Researcher: The target is a short subunit dehydrogenase from Micrococcaceae.

Target sequence: MTTIALIGAGRGLGAAVARRFGREGFNLALISRSQERVDAFAEELNAEGFTAKGFQANVRDTRSLTEALDKAVQELDPSRS

Starting minibinder: SSRRRIRIFFFFFPEDDEEKLEKAIKEFKEAIKKELKEEVEEVEIEDGGDSFFLYIDPKEEVQEDDEKMVDLAEKSQKIKKKYVPYLNVLGVEE

This is the structural model for those sequences.
């Protein structure tokens, strides 16, 4: 089982990319500055049959992104922890 | 102006060999340029200190087609898996 982490997935091309990877069998780690917005999109994707979860991060902060990705691995791909 | 590109963020964990990771990312860059030369205009690496950003600039005809952009993102991830097996963050910028 493979996880992919995505930024900007909530609209437009980003949403299309998220759905493409979901159809390919990826678990979707959705990363955004807004926990509220990324949770809403994850809920939408889960209702469509995908496996998706939202993680808040400051996308301009490398450490914030690293922490979000580490959390995503633990929650969506525990065999890697 | 509206310019679509694919951005891949690679981060460095303290226990990682930074030199080995940088080499792998450069090899990945060259692989993208070689394997996707008909779809990609340029590939650039930006060193963020404890991270790397790789930017894939698609050719004009690819940028105009949503399906081709989505295909490019998927192809890029498949190639990335061969060279840099680390989990990363991918985005499509507009």
């Amino acid at each position: 089982m493979t996880t992919i982490a995505l930024i900007g997935a909530g609209r437009g091309l980003g949403a299309a990319v998220a759905r493409r990877f979901g159809r390919e069998g990826f678990n979707l780690a959705l990363i955004s500055r807004s926990q509220e917005r990324v949770d809403a999109f994850a809920e939408e994707l889960n209702a469509e049959g995908f496996t998706a979860k939202g993680f808040q991060a400051n996308v301009r902060d490398t450490r914030s992104l690293t922490e979000a990705l580490d959390k995503a691995v633990q929650e969506l791909d525990p065999s890697r922890s | 102006s509206s310019r679509r590109r694919i951005r891949i963020f690679f981060f460095f964990f303290p226990e990682d060999d930074e030199e080995k990771l940088e080499k792998a990312i450069k090899e990945f860059k060259e692989a993208i340029k070689k394997e996707l030369k008909e779809e990609v205009e340029e590939v650039e690496i930006e060193d963020g200190g404890d991270s790397f950003f790789l930017y894939i600039d698609p050719k004009e005809e690819v940028q105009e087609d949503d399906e081709k952009m989505v295909d490019l993102a998927e192809k890029s991830q498949k190639i990335k898996k061969k060279y840099v097996p680390y989990l990363n963050v991918l985005g499509v910028e507009e």

Modeller: All structures and binding effects here are computed rather than measured.

Researcher: Binder loop residue E94 grazes target L13. Is E94K predicted to render the binder less effective?

Modeller: Yes, less effective. K94 finds no steady partner, and although contacts form elsewhere, binder R4 loses target L13 and binder A73 loses target V17. The charge reversal may unsettle packing against that target helix. The starting design remains our template, the best so far.

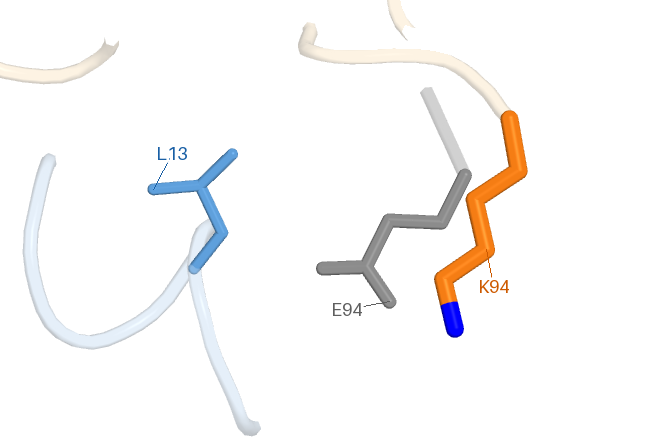
E94K near target L13, with the old side chain gray, the new one orange and target residues blue. In every panel, a dashed line is a polar contact in that particular model; the text counts only contacts that most of the models share.

Researcher: The next candidate combines K81R, G91I and E94R, whose original residues only brush target T2, I7 and L13, respectively. Is it expected to attach better?

Modeller: No, less well. I91 packs against target I7, R81 skims target T2 and F26, and R94 has no lasting contact. A positive charge at 94 again accompanies a setback, though these substitutions cannot be judged separately.

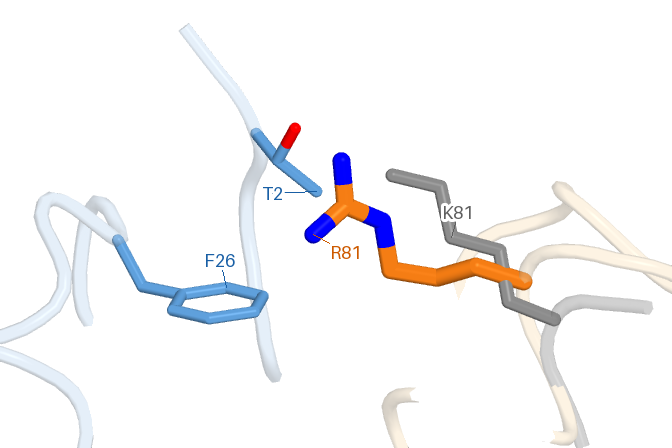
K81R with target T2 and F26.

Researcher: V92, on the binder's fourth strand, rests against target L13. Is V92M predicted to be the better binder?

Modeller: No, predicted worse. Methionine keeps target L13 and reaches V17 too. Compact, branched valine favors strands, which may matter more than extra reach.

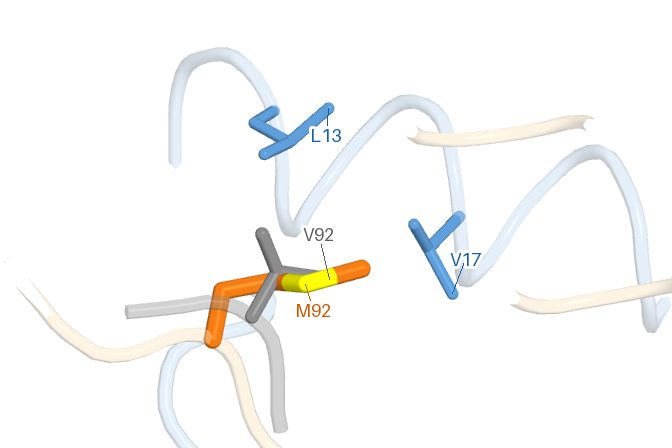
V92M with target L13 and V17.

Researcher: On that strand, L90 packs against target L6 and makes backbone hydrogen bonds with target A5 and I7. Rate L90W: helps, hurts or neutral?

Modeller: It hurts predicted binding. Tryptophan retains those interactions and adds target I4, so the contacts don't explain the decline. Its bulk may fit awkwardly where the strands pair.

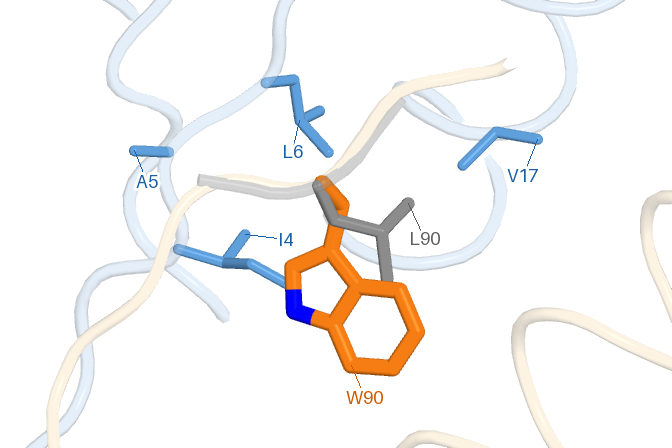
L90W with target I4, A5, L6 and V17.

Researcher: Binder R4 lies against target L13, while E67 and D71 on the third helix form salt bridges with target R20. With R4Q, E67D and D71S, is the modelled binder stronger or weaker?

Modeller: Much weaker. Q4 only grazes target L13, and both salt bridges vanish. Aspartate is probably too short at 67, and serine has no charge. Losing that hold on the arginine is a plausible cause, although no substitution is isolated.

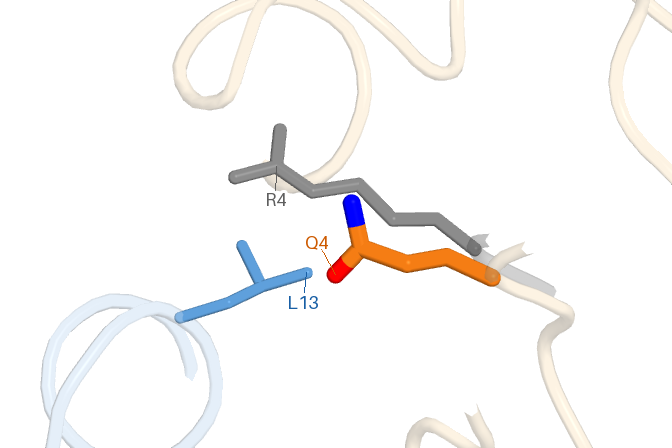
R4Q beside target L13.

Researcher: Binder R4 and E94 touch target L13, the latter faintly, and loop residue D50 meets target T62. Do R4L, D50Y and E94G weaken predicted binding?

Modeller: Yes, greatly. L4 scarcely reaches target L13, Y50 and G94 make no steady contact, and binder A73 leaves target V17. The combination seems to loosen several areas at once.

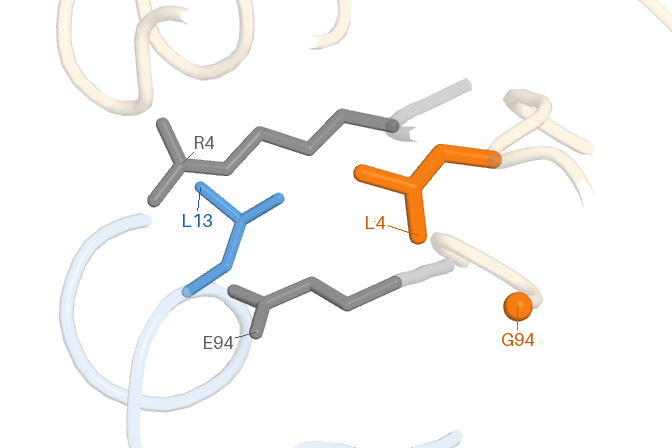
R4L and E94G near target L13.

Researcher: Binder S51 brushes target T62, D66 packs against target L13, and D71 pairs with target R20. Do S51F, D66A and D71K render the binder less effective?

Modeller: Yes, far less in the prediction, but its placement is too uncertain to describe contacts. Lysine at 71 could repel target R20, though the other substitutions may contribute. The template is still the starting design.

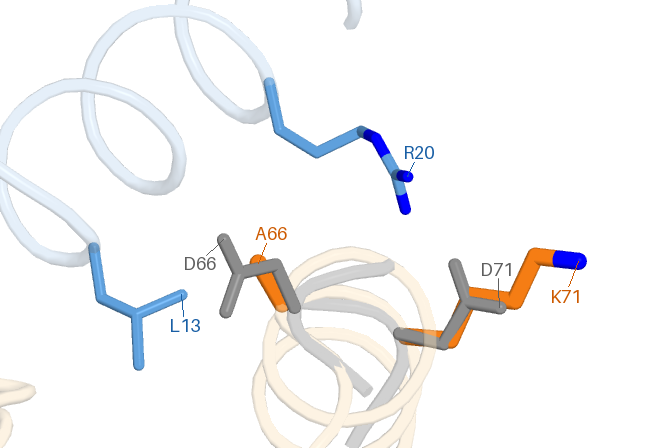
D66A and D71K with target L13 and R20, the variant overlaid on the earlier design's pose.

Researcher: Binder D50 sits against target T62. After D50S alone, is the binder expected to attach better?

Modeller: No, about as before. Serine gives up that contact, while binder F13 picks up target R80. The aspartate appears dispensable here, but the template keeps it.

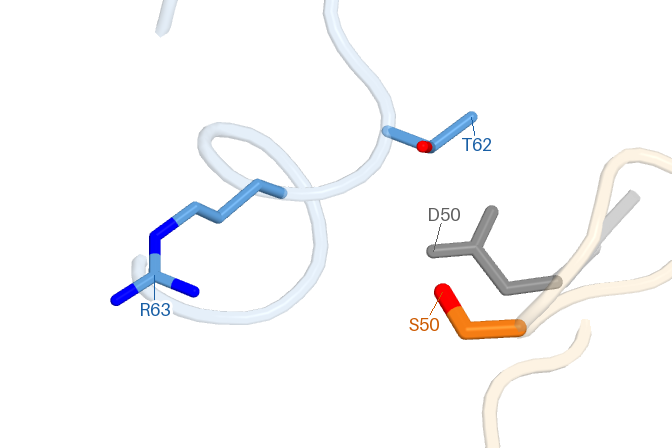
D50S near target T62 and R63.

Researcher: F9, on the binder's first strand, packs against target T62 and L65. Is F9P predicted to be the better binder?

Modeller: Yes, predicted better, and it becomes the template. P9 contacts target I7 instead. Binder N88 gains packing with target I4 and hydrogen bonds to the backbone of target T3 and A5, although binder D66 and L87 lose packing. Proline often disrupts strands, but here its small ring may let the partners settle together more closely.

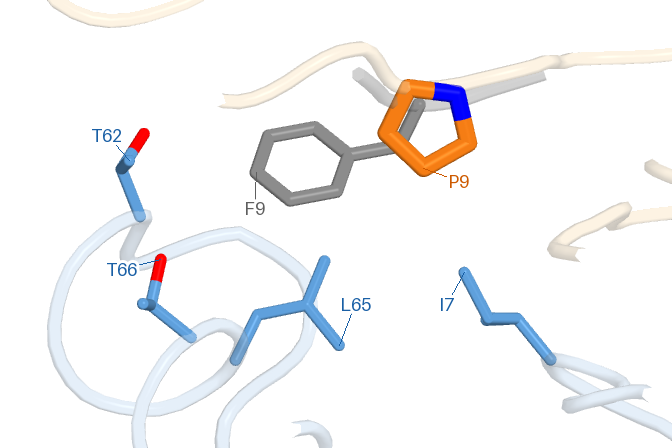
F9P with target I7, T62, L65 and T66.

Researcher: F53, on the binder's third strand, hardly reaches target T62. How does F53W rate?

Modeller: It helps predicted binding and joins the template. Tryptophan packs against target I7 and L65, and binder D50 hydrogen-bonds to target T62. The larger ring may fill hydrophobic space beside P9 in this template.

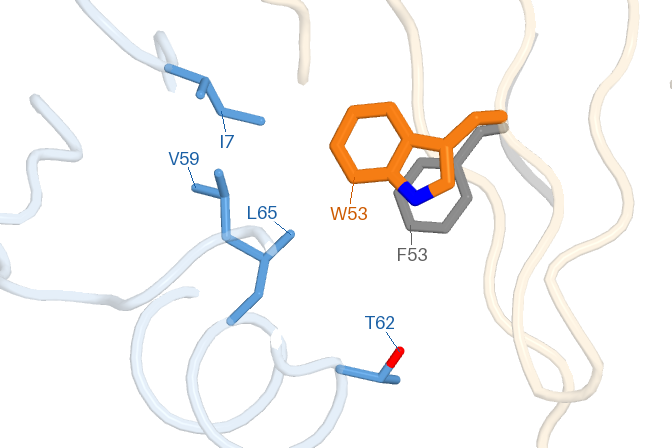
F53W with target I7, V59, T62 and L65.

Researcher: E18, on the binder's first helix, has no steady target contact. Is E18K a stronger or weaker binder than the template?

Modeller: Neither; predicted binding is equivalent. Lysine also stays clear of the target, probably explaining the tolerance. Binder R4 loses target L13 without evident cost. The template stands.

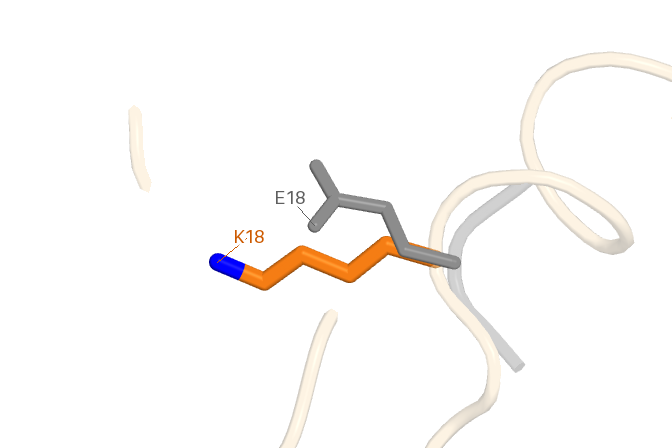
E18K, with no target residue near enough to draw.

Researcher: Binder loop residue D16 also lacks a lasting partner. Does D16E weaken the binder?

Modeller: No, computed binding is essentially unchanged. Glutamate preserves the charge and remains away from the interface, so we keep D16.

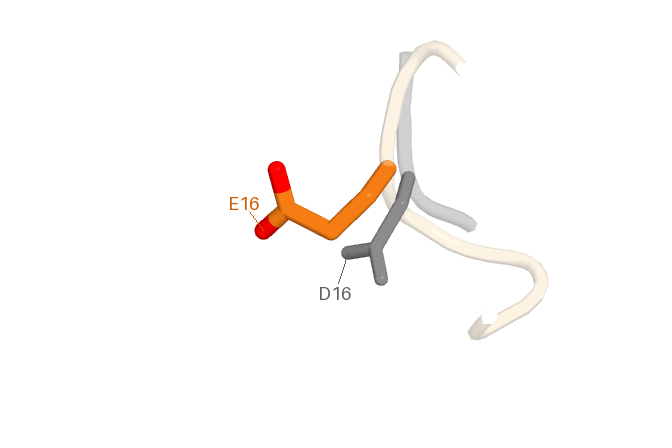
D16E, with no target residue within drawing range.

Researcher: Q77, on the binder's third helix, packs against target I4 and F21. Does Q77H render the binder less effective?

Modeller: No, it is predicted to be equally effective. Histidine meets the same residues, suggesting either side chain can cover this patch. The template retains Q77.

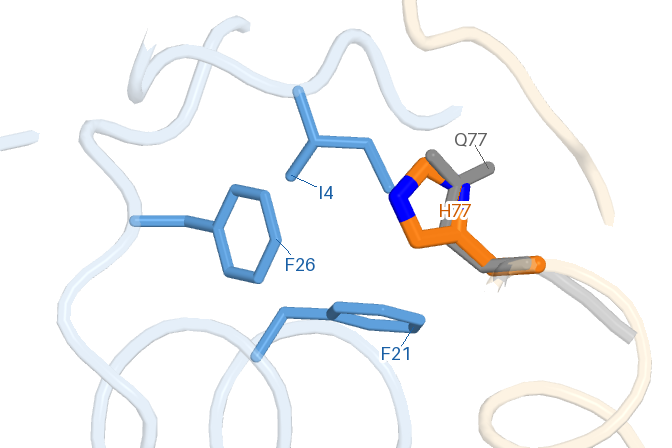
Q77H with target I4, F21 and F26.

Researcher: Now Q77H comes with F11P and D66L. Binder F11 lies along target T62, L65, T66 and L69, D66 grazes target L13, and Q77 meets target I4 and F21. Is this candidate expected to attach better?

Modeller: Yes, better, and all three enter the template. P11 keeps target L65 and T66, L66 packs against target L13 and A16, and H77 preserves its patch. Binder W53 shifts from target I7 and L65 to V59, while P9 gains target L65. Leucine plausibly suits its nonpolar neighbors better than aspartate. Q77H alone was neutral, which points toward F11P, D66L or the combination.

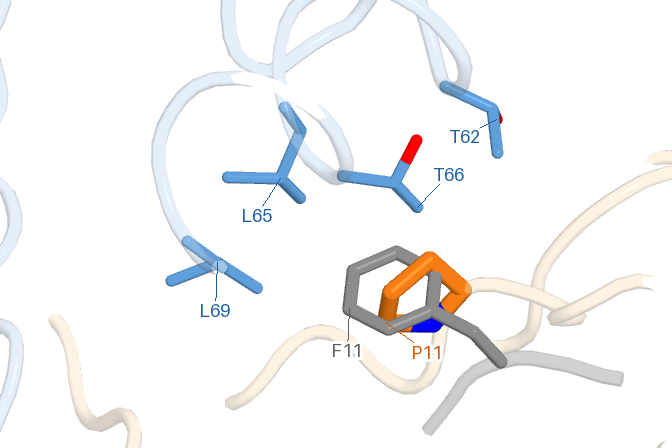
F11P with target T62, L65, T66 and L69.

Researcher: Binder loop residue F12 just skims target T62. Is F12W predicted to be the better binder?

Modeller: No, predicted comparable. Tryptophan finds no stable contact, and neighboring P11 loses target L65 and T66. Why that costs so little is unclear. F12 stays.

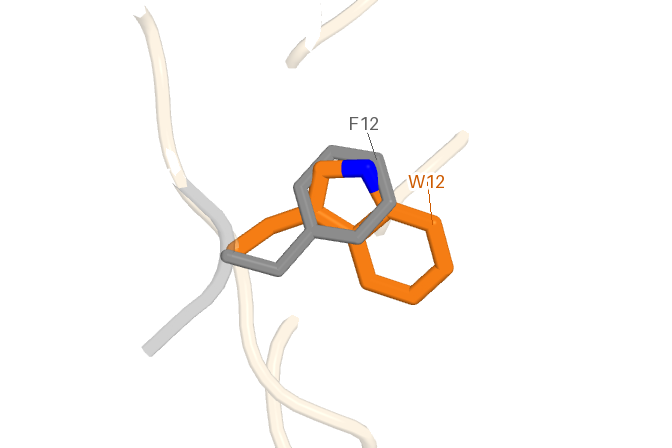
F12W, with no target residue close enough to show.

Researcher: Binder loop residue N88 makes a backbone hydrogen bond with target A5. Does N88L help, hurt or do neither?

Modeller: It is neutral in the prediction. Leucine keeps the bond and adds packing against target I4. The backbone probably matters more than the side chain here, and the template keeps N88.

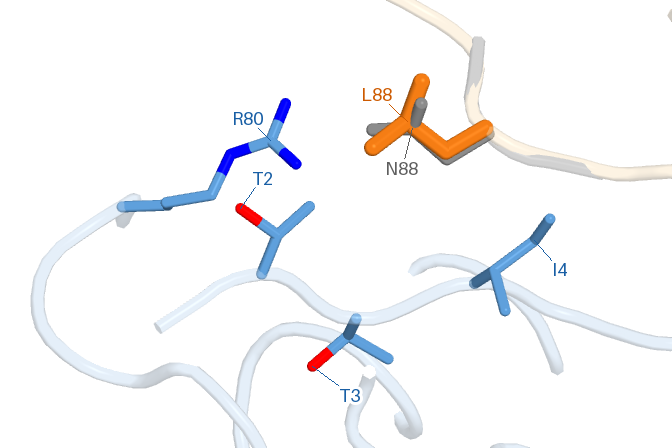
N88L with target T2, T3, I4 and R80.

Researcher: Binder R4 and V92 pack against target L13, V92 also bonds to target I7 through the backbone, and E46 forms a salt bridge with target R60. Do R4E, E46R and V92L give a stronger or weaker binder?

Modeller: A weaker one, as modelled, so the template stands. E4 still touches target L13, but R46 loses the salt bridge. L92 keeps its backbone bond while moving to target G14 and V17, and binder E94 loses a hydrogen bond to the backbone of target L13. Either the charge reversals or the longer residue at 92, echoing V92M, could be responsible.

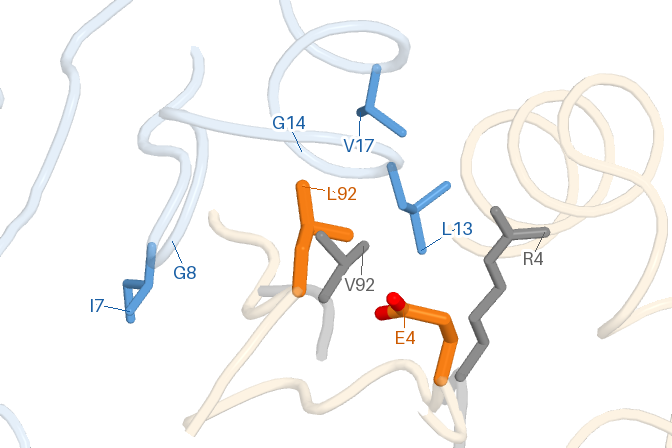
V92L and R4E with target I7, G8, L13, G14 and V17.

Researcher: Binder D50 hydrogen-bonds to target T62, W53 rests on target V59 and R60, and H77 covers target I4 and F21. Do D50N, W53F and H77Q weaken the binder?

Modeller: No, predicted binding is about the same. Each replacement keeps its partners, N50 bonding through backbone, and binder S51 adds a hydrogen bond to target T62. Tryptophan's earlier advantage may therefore depend on its surroundings. The template is unchanged.

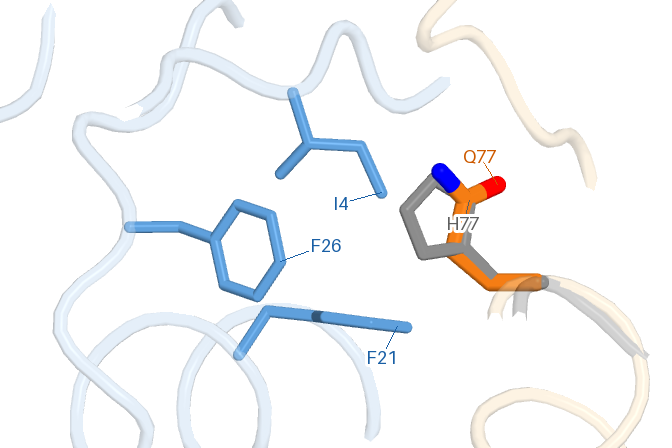
H77Q with target I4, F21 and F26.

Researcher: Binder P9 packs against target I7 and L65, H77 against target I4 and F21, and N88 bonds to the backbone of target A5. Do P9F, H77P and N88M render the binder less effective?

Modeller: Yes, predicted to be far less effective. M88 keeps the bond and gains target I4 and F26. However, F9 trades target I7 for L69, binder P11 loses its packing, and P77 scarcely touches target F21. Undoing F9P and putting proline within a helix are both plausible causes.

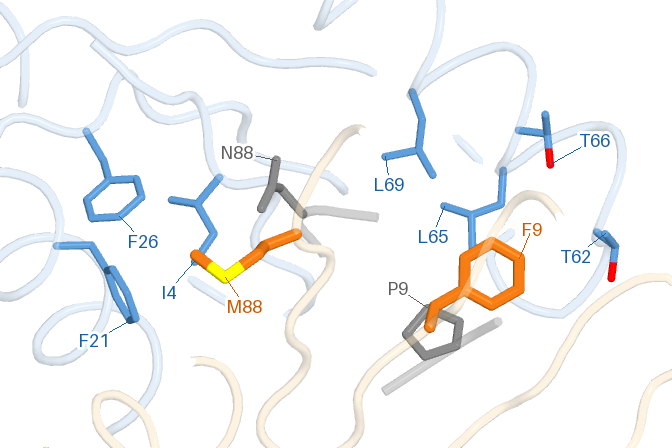
N88M and P9F with target I4, F21, F26, T62, L65, T66 and L69.

Researcher: Which design is best overall?

Modeller: The template carrying F9P, F11P, F53W, D66L and Q77H. It is predicted to bind far better than the start, with a confidently modelled interface.

Final sequence: SSRRRIRIPFPFFPEDDEEKLEKAIKEFKEAIKKELKEEVEEVEIEDGGDSFWLYIDPKEEVQEDLEKMVDLAEKSHKIKKKYVPYLNVLGVEE

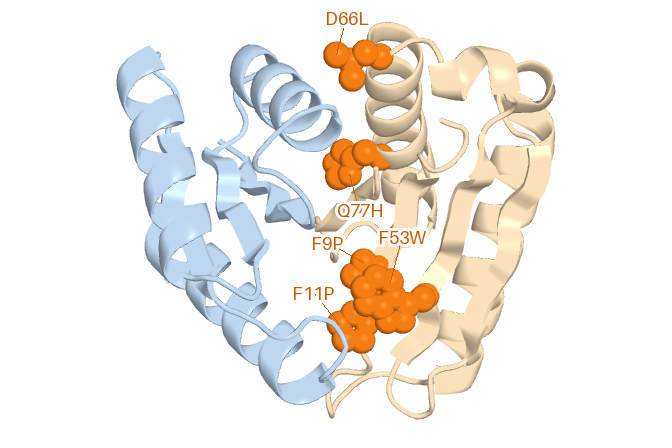
The final complex, with the target pale blue, the binder pale orange and side chains differing from the start as orange spheres.

Researcher: What does this target want from a binder?

Modeller: The predictions favor backbone pairing of binder N88, L90 and V92 with target A5 and I7, with V89 packing alongside. Moderate hydrophobic side chains suit this strand: leucine at 90 and valine at 92.

On the third helix, they favor nonpolar L66, M69, V70 and A73 against target L13, A16 and V17, with acidic E67, D71 and E74 around target R20. Histidine or glutamine serves at 77, beside target I4 and F21. Along the target helix bearing L65 and T66, they favor proline at binder position 9 and accommodate it at 11. An aromatic at 53 and acidic E46 meet target R60.

The predictions argue against enlarging 90 or 92 and against a positive charge at 94. Less certainly, since these came in combinations, avoid removing the acids facing target arginines or placing proline at 77. Extra contacts alone do not reliably improve predicted binding.